# Editing a nanobody against a molybdopterin synthase sulfur carrier subunit

Target, the molybdopterin synthase sulfur carrier subunit of an Acidobacteriota bacterium: MRVNIRVFARLRDIVGAAELDRDVPTGTTAQRLWEDLVEEFPDISTYTGSISTAVNAEYAKMETVLDDGDEVAFLPPVSGGEVPGSHWVRLCLKN

Starting nanobody, numbered sequentially along the chain: QVQLVESGGGLVQAGGSLRLSCAASGRTSSRYSYGWFRQAPGKEREIVGAITGPGDKTYYADSVRGRVTISRDYAQNTVYLQMNSLKPEDTAVYYCAALYLPFEPLLPHPEFYEYWGQGTQVTVSS

Co-folded model of the target and the binder:
């Protein structure tokens, strides 16, 4: 199956592109896709455990099973070490 | 793939108003959100405000809240920053930037924006 991968910030710098297309086996999870990217781009391994994931523009767990045509985003921690999420949204939306 | 060109900067007296424009071209889509950032000499680049791709949400920094409005003209593919009640501390280079995906938590963070304009100078005299 085919998936589209979006990478941001420091990940984009390491990968050398904002977007990648990959063919993966049916049943591939976001976690497995991340592990595949680490094999291809070892320098991103430093974000393992701190990366946030979105599937089709909605936050998702790494255990999420991907479907054909899914858009998967990997979001590194923001400046200051925060992980993008609902807590951070509350702070931004206050303004 | 996306080009952003800012315009409308200039010199304005304190208390005055100014409208900045950001013309977007190239491979744009409804998934791009747009942010206005500014950088004063000796300071870090900071968010001024942002608008999501569908235009359904807007966000403003505390330092400008109540004095600025972001809007879009979809026919011209242009994003506007209307600034009112300008203060000398608003003096900066103003940048338009595009962020793929309408994730509200990312809007204030310049490191997530993929495309940037060259900037337009705004100078507010006292």
């Amino acid at each position: 199956m085919r998936v589209n991968i979006r990478v941001f910030a420091r990940l984009r710098d390491i990968v050398g592109a904002a977007e990648l297309d990959r063919d993966v086996p049916t049943g591939t999870t976001a976690q497995r896709l991340w592990e595949d990217l680490v094999e291809e781009f070892p320098d991103i391994s430093t974000y393992t455990g701190s990366i946030s994931t979105a599937v089709n523009a909605e936050y998702a767990k790494m255990e999420t099973v991907l479907d054909d045509g899914d858009e998967v985003a990997f979001l590194p921690p923001v400046s200051g070490g925060e992980v993008p999420g609902s807590h951070w949204v509350r702070l931004c939306l206050k303004n | 793939q996306v080009q952003l060109v800012e315009s409308g900067g200039g010199l304005v007296q304190a208390g005055g108003s100014l409208r900045l424009s950001c013309a977007a071209s190239g491979r744009t889509s409804s998934r791009y959100s747009y942010g206005w950032f500014r950088q004063a000499p000796g300071k870090e680049r900071e968010i001024v405000g942002a608008i999501t791709g569908p235009g359904d949400k807007t966000y403003y920094a505390d330092s400008v809240r109540g004095r600025v409005t972001i809007s879009r003209d979809y026919a011209q593919n242009t994003v506007y920053l209307q600034m009112n009640s300008l203060k000398p501390e608003d003096t900066a280079v103003y940048y338009c930037a595009a962020l793929y995906l309408p994730f509200e938590p990312l809007l204030p963070h310049p490191e997530f924006y993929e495309y940037w304009g060259q900037g337009t100078q705004v100078t507010v005299s006292s």

All structures here are computer models, and the binding effects are predicted from them rather than measured.

## Trial 1: L101N/H109F

In the binder's CDR3 loop, Leu101 rests on the target's Phe8 and His109 on its Val78. True or false: L101N/H109F would outperform the baseline, the best design so far.

Prediction: False, it would underperform. The variant has no reliable pose, so its contacts are unknown. A polar asparagine may be a poor partner for the Phe8 ring.

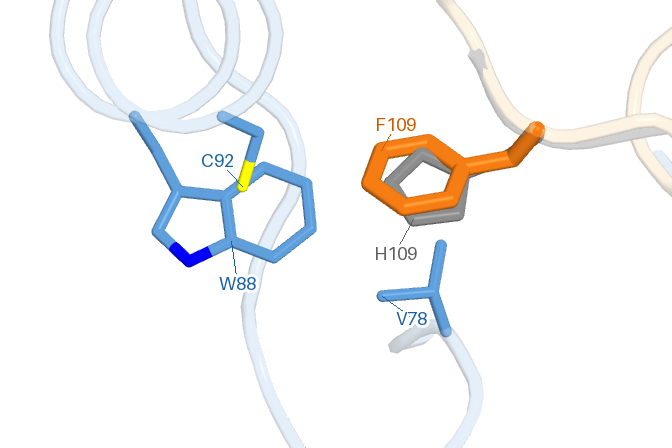
H109F near target Val78, Trp88 and Cys92, with the old side chain gray, the new one orange and target residues blue. These views use one predicted model apiece and draw its polar contacts as dashes; the text counts only contacts that most of the models share.

## Trial 2: F103Y/F112I

CDR3's Phe103 lies against target Ala54, Ala57 and Leu75, while Phe112 meets target Phe8, Leu75, Pro76 and Val78. Up, down or flat: where does F103Y/F112I take binding?

Prediction: Down. No dependable complex emerges. Both patches are nonpolar, so an added hydroxyl or a lost ring could be costly.

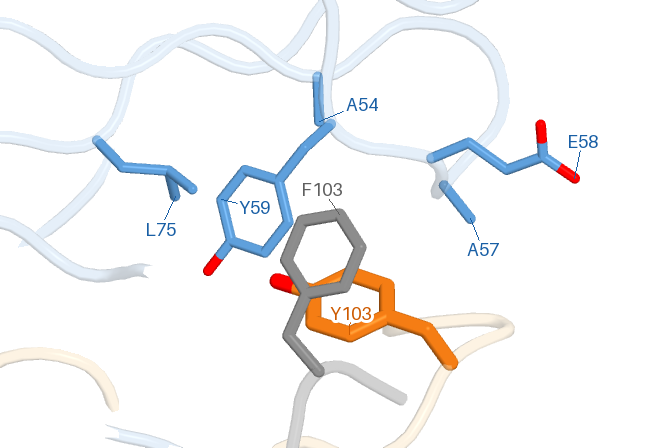
F103Y overlaid on the baseline pose, beside target Ala54, Ala57 and Leu75.

## Trial 3: Y59L/F112L

The binder's Tyr59, in CDR2, grazes target Leu93, and Phe112 covers the patch around target Phe8. Is Y59L/F112L expected to keep, gain or lose binding?

Prediction: Likely to lose it. The model cannot place this variant with confidence. Leucine is hydrophobic, but may not reproduce the broad, flat face of Phe112.

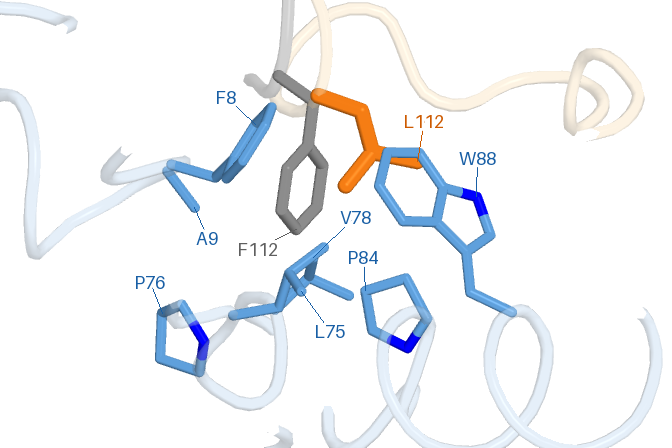
F112L with target Phe8, Leu75, Pro76 and Val78.

## Trial 4: F103W/E111Y

Phe103 sits by target Ala54, Ala57 and Leu75. CDR3's Glu111 touches target Ala9 and hydrogen-bonds to Ser79, including its backbone. How does F103W/E111Y alter the interaction?

Prediction: It is diminished, and the pose is uncertain. Tryptophan may fit its patch poorly, and tyrosine lacks the carboxylate that suits Ser79.

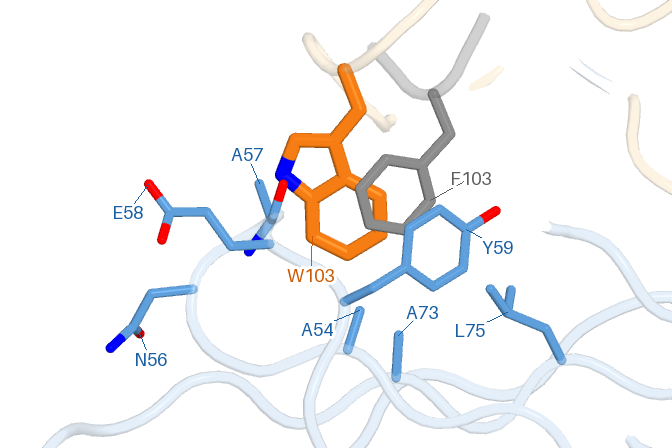
F103W superimposed on the baseline pose, near target Ala54, Ala57 and Leu75.

## Trial 5: P102I/H109V

CDR3's Pro102 just brushes target Ala57, and His109 leans on target Val78. How's binding affected by P102I/H109V?

Prediction: It isn't, really, and the baseline stays. Ile102 lies against target Arg6, Phe8, Glu71 and Ala73, Val109 keeps the Val78 contact, and binder Glu114 now rests on target Arg12. The contacts do not explain why this extra packing brings no gain.

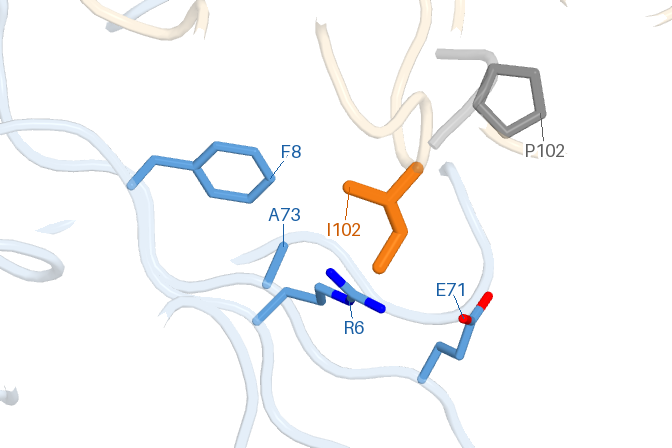
P102I with target Arg6, Phe8, Glu71 and Ala73, the old binder overlaid on the new pose.

## Trial 6: R31N/Y100Q/P108W

CDR1's Arg31 forms a salt bridge with target Glu71. In CDR3, Tyr100 hydrogen-bonds to Glu71 and lies against it and target Arg6, while Pro108 touches target Trp88. What is the effect of R31N/Y100Q/P108W?

Prediction: Unfavourable: binding suffers, and no trustworthy pose is found. Removing both a positive charge and a ring beside Glu71 is a plausible cause, though the bulk at 108 could also matter.

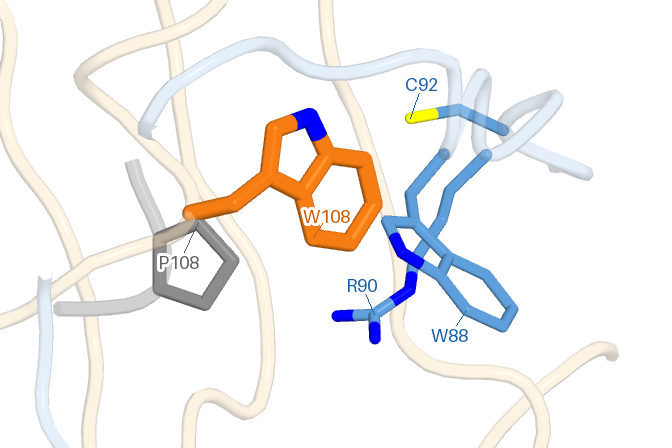
P108W near target Trp88, Arg90 and Cys92.

## Trial 7: Y100F/F112W/Y113T

Tyr100 hydrogen-bonds to target Glu71, Phe112 packs around target Phe8, and CDR3's Tyr113 skims target Arg12. True or false: Y100F/F112W/Y113T would bind better than the baseline.

Prediction: False, it would bind worse. Its placement is unresolved. Phenylalanine at 100 has no side-chain donor for Glu71, and tryptophan may crowd the site at 112.

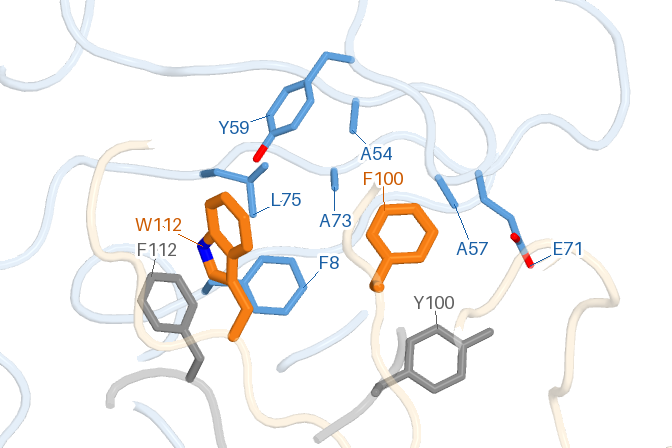
F112W and Y100F with target Phe8, Glu71 and Leu75.

## Trial 8: L99M/L101V

CDR3's Leu99 and Leu101 both press on target Phe8. Up, down or flat for L99M/L101V?

Prediction: Down. The modelled complex is too uncertain to read. Both replacements are hydrophobic, which suggests that shape matters too: valine, for instance, may fall short of the ring.

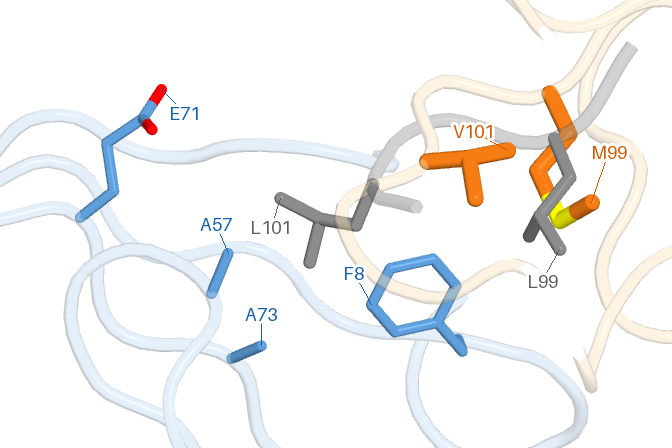
L101V and L99M near target Phe8 and Ala57.

## Trial 9: P105F/E111S

CDR3's Pro105 lightly touches target Tyr59, Gly85, Trp88 and Cys92, and Glu111 hydrogen-bonds to target Ser79. Should P105F/E111S keep, gain or lose binding?

Prediction: Likely to lose it. The variant finds no convincing position on the target. Serine may be too short to reach Ser79, and phenylalanine may be awkward at 105.

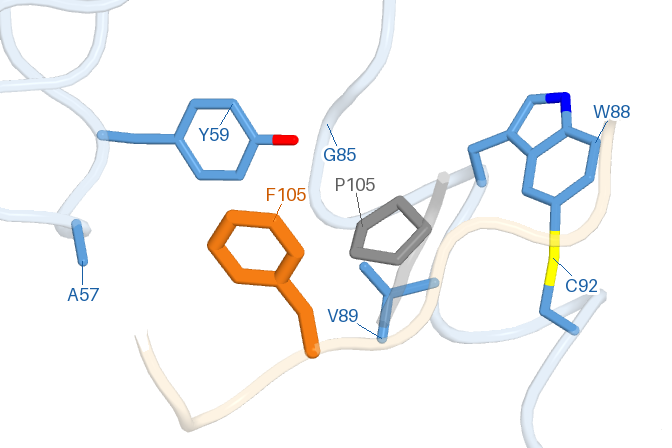
P105F overlaid on the baseline pose, among target Tyr59, Gly85, Trp88 and Cys92.

## Trial 10: L99F/F112M

Leu99 touches target Phe8, as does Phe112, which also reaches Leu75, Pro76 and Val78. How does L99F/F112M change the interaction?

Prediction: It leaves the strength about the same, and the baseline stays. Phe99 still meets Phe8, while Met112 keeps Phe8 and Val78 but gives up Leu75 and Pro76. Flexible methionine may adapt to the patch, or the new ring at 99 may offset a loss.

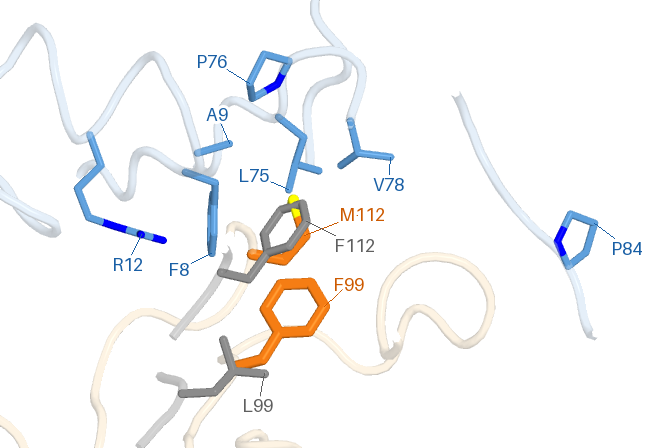
F112M and L99F with target Phe8, Leu75, Pro76 and Val78.

## Trial 11: E104L/H109L/E114M

In CDR3, Glu104 has no lasting target contact, His109 touches target Val78, and Glu114 grazes target Arg6, Arg12 and Ala18. How's binding affected by E104L/H109L/E114M?

Prediction: Negatively, with no reliable pose. These residues make only modest contact in the baseline, so the contacts offer no clear explanation.

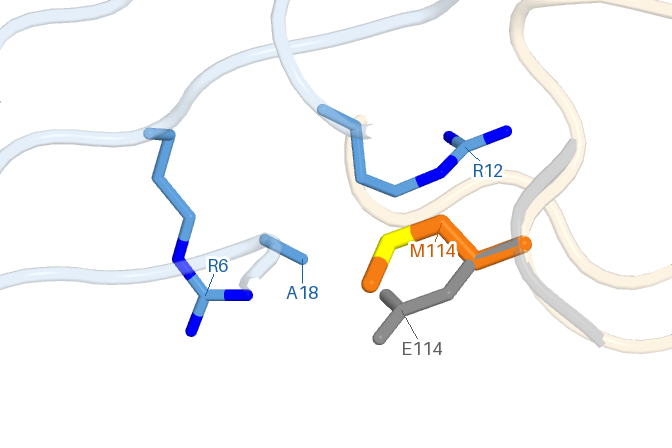
E114M laid over the baseline pose, near target Arg6, Arg12 and Ala18.

## Trial 12: F103M/L106V/E111W

Phe103 covers target Ala54, Ala57 and Leu75, CDR3's Leu106 rests on target Pro84, and Glu111 bonds to target Ser79. How would you characterise F103M/L106V/E111W?

Prediction: Unfavourable: binding suffers. The model settles on no firm arrangement. Losing a ring, shortening a leucine and removing a hydrogen-bond acceptor could each contribute.

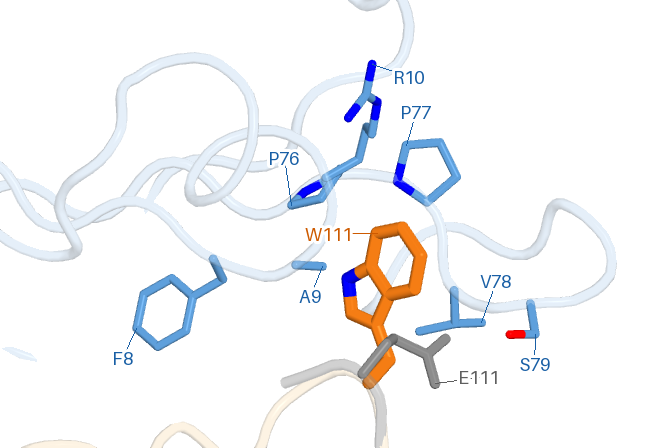
E111W superimposed on the baseline pose, beside target Ala9, Val78 and Ser79.

## Trial 13: F103Y/H109S/Y113S

Phe103 meets the patch around target Ala57, His109 meets target Val78, and Tyr113 brushes target Arg12. True or false: F103Y/H109S/Y113S would beat the baseline.

Prediction: False, it would fall behind. Its pose is in doubt. As in trial 2, a hydroxyl at 103 may suit the nonpolar surface badly, and serine at 109 offers Val78 little to rest against.

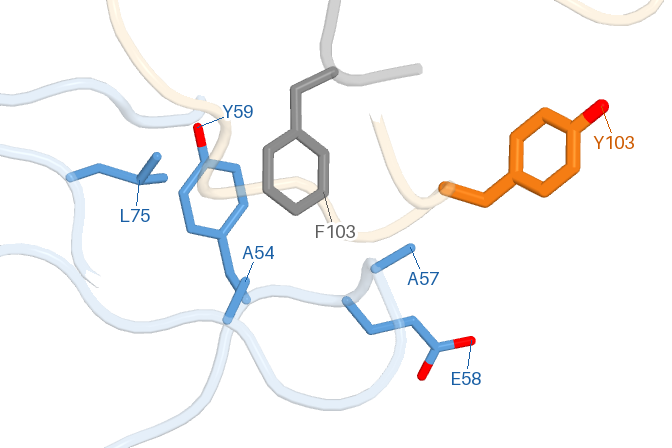
F103Y overlaid on the baseline pose, with target Ala54, Ala57, Tyr59 and Leu75.

## Trial 14: L101V/E111F/F112Q

Leu101 and Phe112 share target Phe8, and Glu111 bonds to target Ser79. Does L101V/E111F/F112Q send binding up, down or leave it flat?

Prediction: Down. No credible pose results. The edits put a nonpolar ring at a hydrogen-bonding site and a polar amide at a hydrophobic one, probably a mismatch in both places.

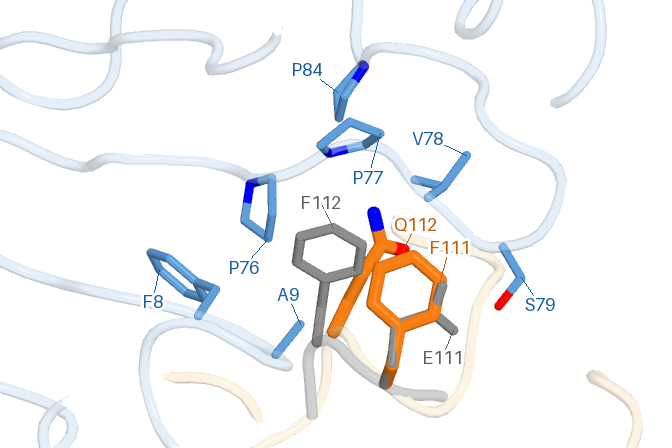
F112Q and E111F laid over the baseline pose, near target Phe8, Val78 and Ser79.

## Trial 15: Y100Q/P105V/F112N

Tyr100 lies against target Arg6 and Glu71, Pro105 skims target Tyr59 and Gly85, and Phe112 lies by target Phe8. Is Y100Q/P105V/F112N likely to keep, gain or lose binding?

Prediction: Likely to lose it. The new contacts cannot be determined. Two aromatic rings become smaller amides, which probably removes useful packing surface.

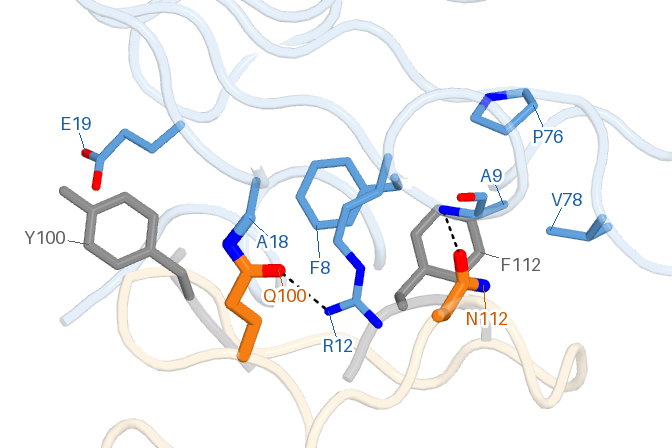
F112N and Y100Q with target Phe8, Arg12, Pro76 and Val78.

## Trial 16: Y100W/P105D

Tyr100 rests on target Arg6 and Glu71 and hydrogen-bonds to the latter. Pro105 only brushes target Tyr59, Gly85, Trp88 and Cys92. How does Y100W/P105D alter the interaction?

Prediction: It is greatly enhanced, and this variant becomes the baseline. Trp100 keeps the contacts that tyrosine made, including the hydrogen bond. Asp105 packs against target Tyr59 and hydrogen-bonds both to it and to the Gly85 backbone. Binder Pro102 also settles onto target Ala57.

Tryptophan combines a ring with a donor, whereas glutamine and phenylalanine each offer just one of these. Aspartate can accept hydrogen bonds that the phenylalanine and valine side chains tried at 105 cannot. Either edit, or both, may account for the gain.

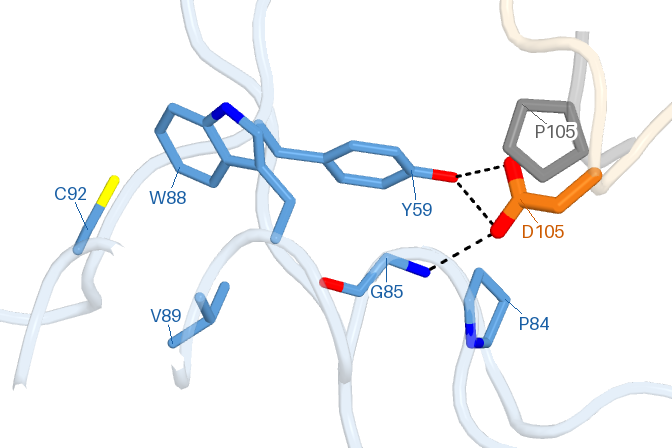
P105D with target Tyr59, Gly85, Trp88 and Val89.

## Trial 17: G55R/E104P/E114T

The baseline now carries Trp100 and Asp105. CDR2's Gly55 and CDR3's Glu104 make no consistent target contact, and Glu114 rests on target Ala18. How's binding affected by G55R/E104P/E114T?

Prediction: Positively, and all three edits carry forward. Arg55 still has no steady partner, Pro104 grazes target Leu91, and Thr114 skims target Arg12 and Ala18. Elsewhere, binder framework residue Ile47 gains contact with target Leu93, and binder Tyr59 packs against Leu93 and Lys94.

The edited residues' own contacts explain little. Proline might stiffen CDR3 in a helpful shape, as the leucine of trial 11 would not, but no variant tests it alone.

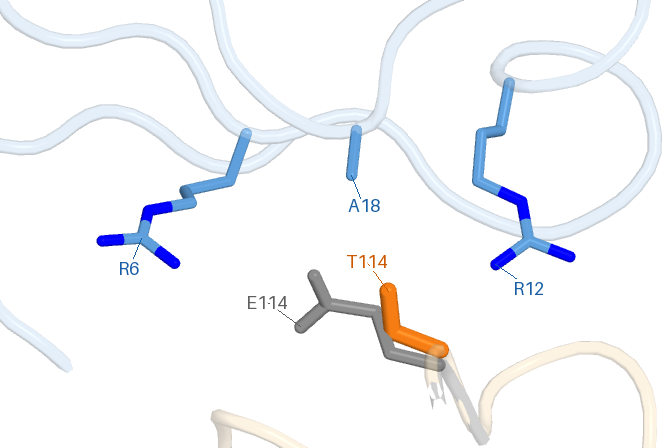
E114T near target Arg6, Arg12 and Ala18.

## Trial 18: L99Y/P102L/L107W

In the new baseline, CDR3's Leu99 touches target Phe8, Pro102 touches target Ala57, and Leu107 touches target Leu93. What effect does L99Y/P102L/L107W have?

Prediction: Strongly unfavourable: binding suffers badly, and no dependable pose remains. Three larger side chains together may overcrowd the interface. Phe99 and Ile102 appeared in earlier ties, so extra size at those positions is not always harmful.

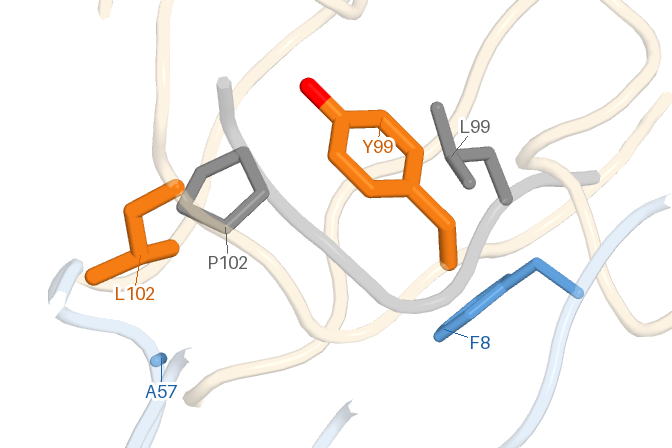
P102L and L99Y with target Phe8 and Ala57.

## Trial 19: F103I/P108Y

Phe103 now spans target Ala54, Ala57, Glu58, Tyr59 and Leu75, and Pro108 nestles against target Cys92 and Leu93. True or false: F103I/P108Y would outperform the baseline.

Prediction: False, it would underperform by a wide margin. Ile103 retains only target Ala57 and Tyr59, and Tyr108 has no stable contact. Binder Tyr59 also loses target Leu93, and binder Leu99 loses target Phe8. Isoleucine apparently cannot cover what the ring did, and tyrosine may not fit where compact proline sat.

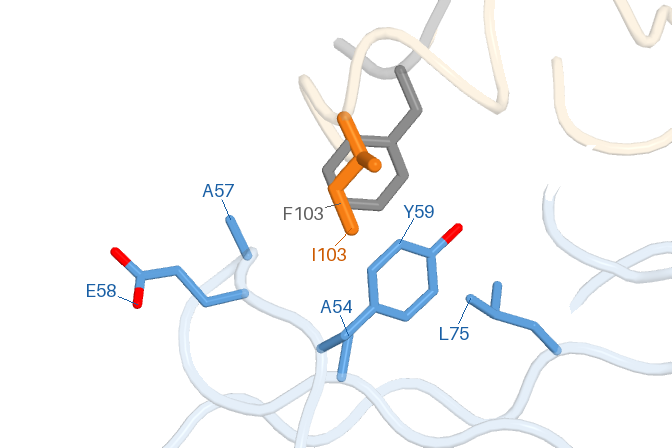
F103I with target Ala54, Ala57, Glu58, Tyr59 and Leu75.

## What this target wants from a binder

The best design is that of trial 17, with G55R/Y100W/E104P/P105D/E114T relative to the start. It is predicted to bind far better than the starting nanobody, and its interface is modelled with confidence.

Final sequence: QVQLVESGGGLVQAGGSLRLSCAASGRTSSRYSYGWFRQAPGKEREIVGAITGPRDKTYYADSVRGRVTISRDYAQNTVYLQMNSLKPEDTAVYYCAALWLPFPDLLPHPEFYTYWGQGTQVTVSS

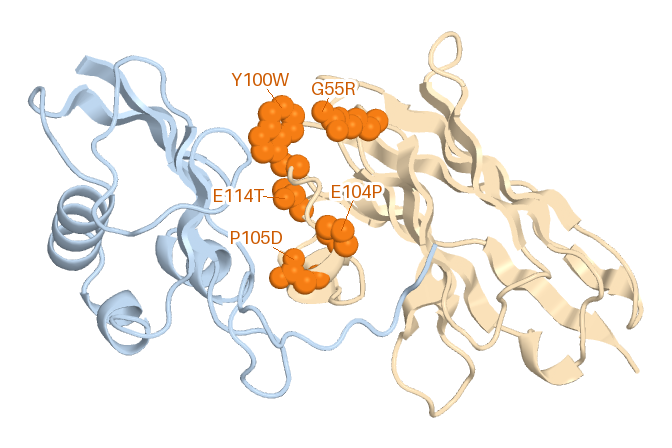
The final complex, with the target pale blue, the binder pale orange and side chains that differ from the start as orange spheres.

The predictions favor a hydrophobic CDR3 core, with binder Leu99, Leu101 and Phe112 around target Phe8, and Phe103 across target Ala54, Ala57 and Leu75. Every variant that replaces Phe103 fares worse, and among replacements for Phe112 only methionine, paired with Phe99, holds level.

Around that core, they favor matched polar groups: binder Arg31 and a hydrogen-bonding ring, Trp100, at target Glu71; Asp105 at target Tyr59 and Gly85; and Glu111 at target Ala9 and Ser79.

The target's C-terminal stretch offers more surface. Binder Ile47, Tyr59, Leu107 and Pro108 gather on its Leu93, while framework residues Tyr60 and Arg65 hydrogen-bond to the backbone of its Lys94.

The predictions argue against polar amides facing Phe8, against replacing Glu111, and against bulky rings at 105 or 108. Because every trial combines edits, these preferences are inferences from combinations.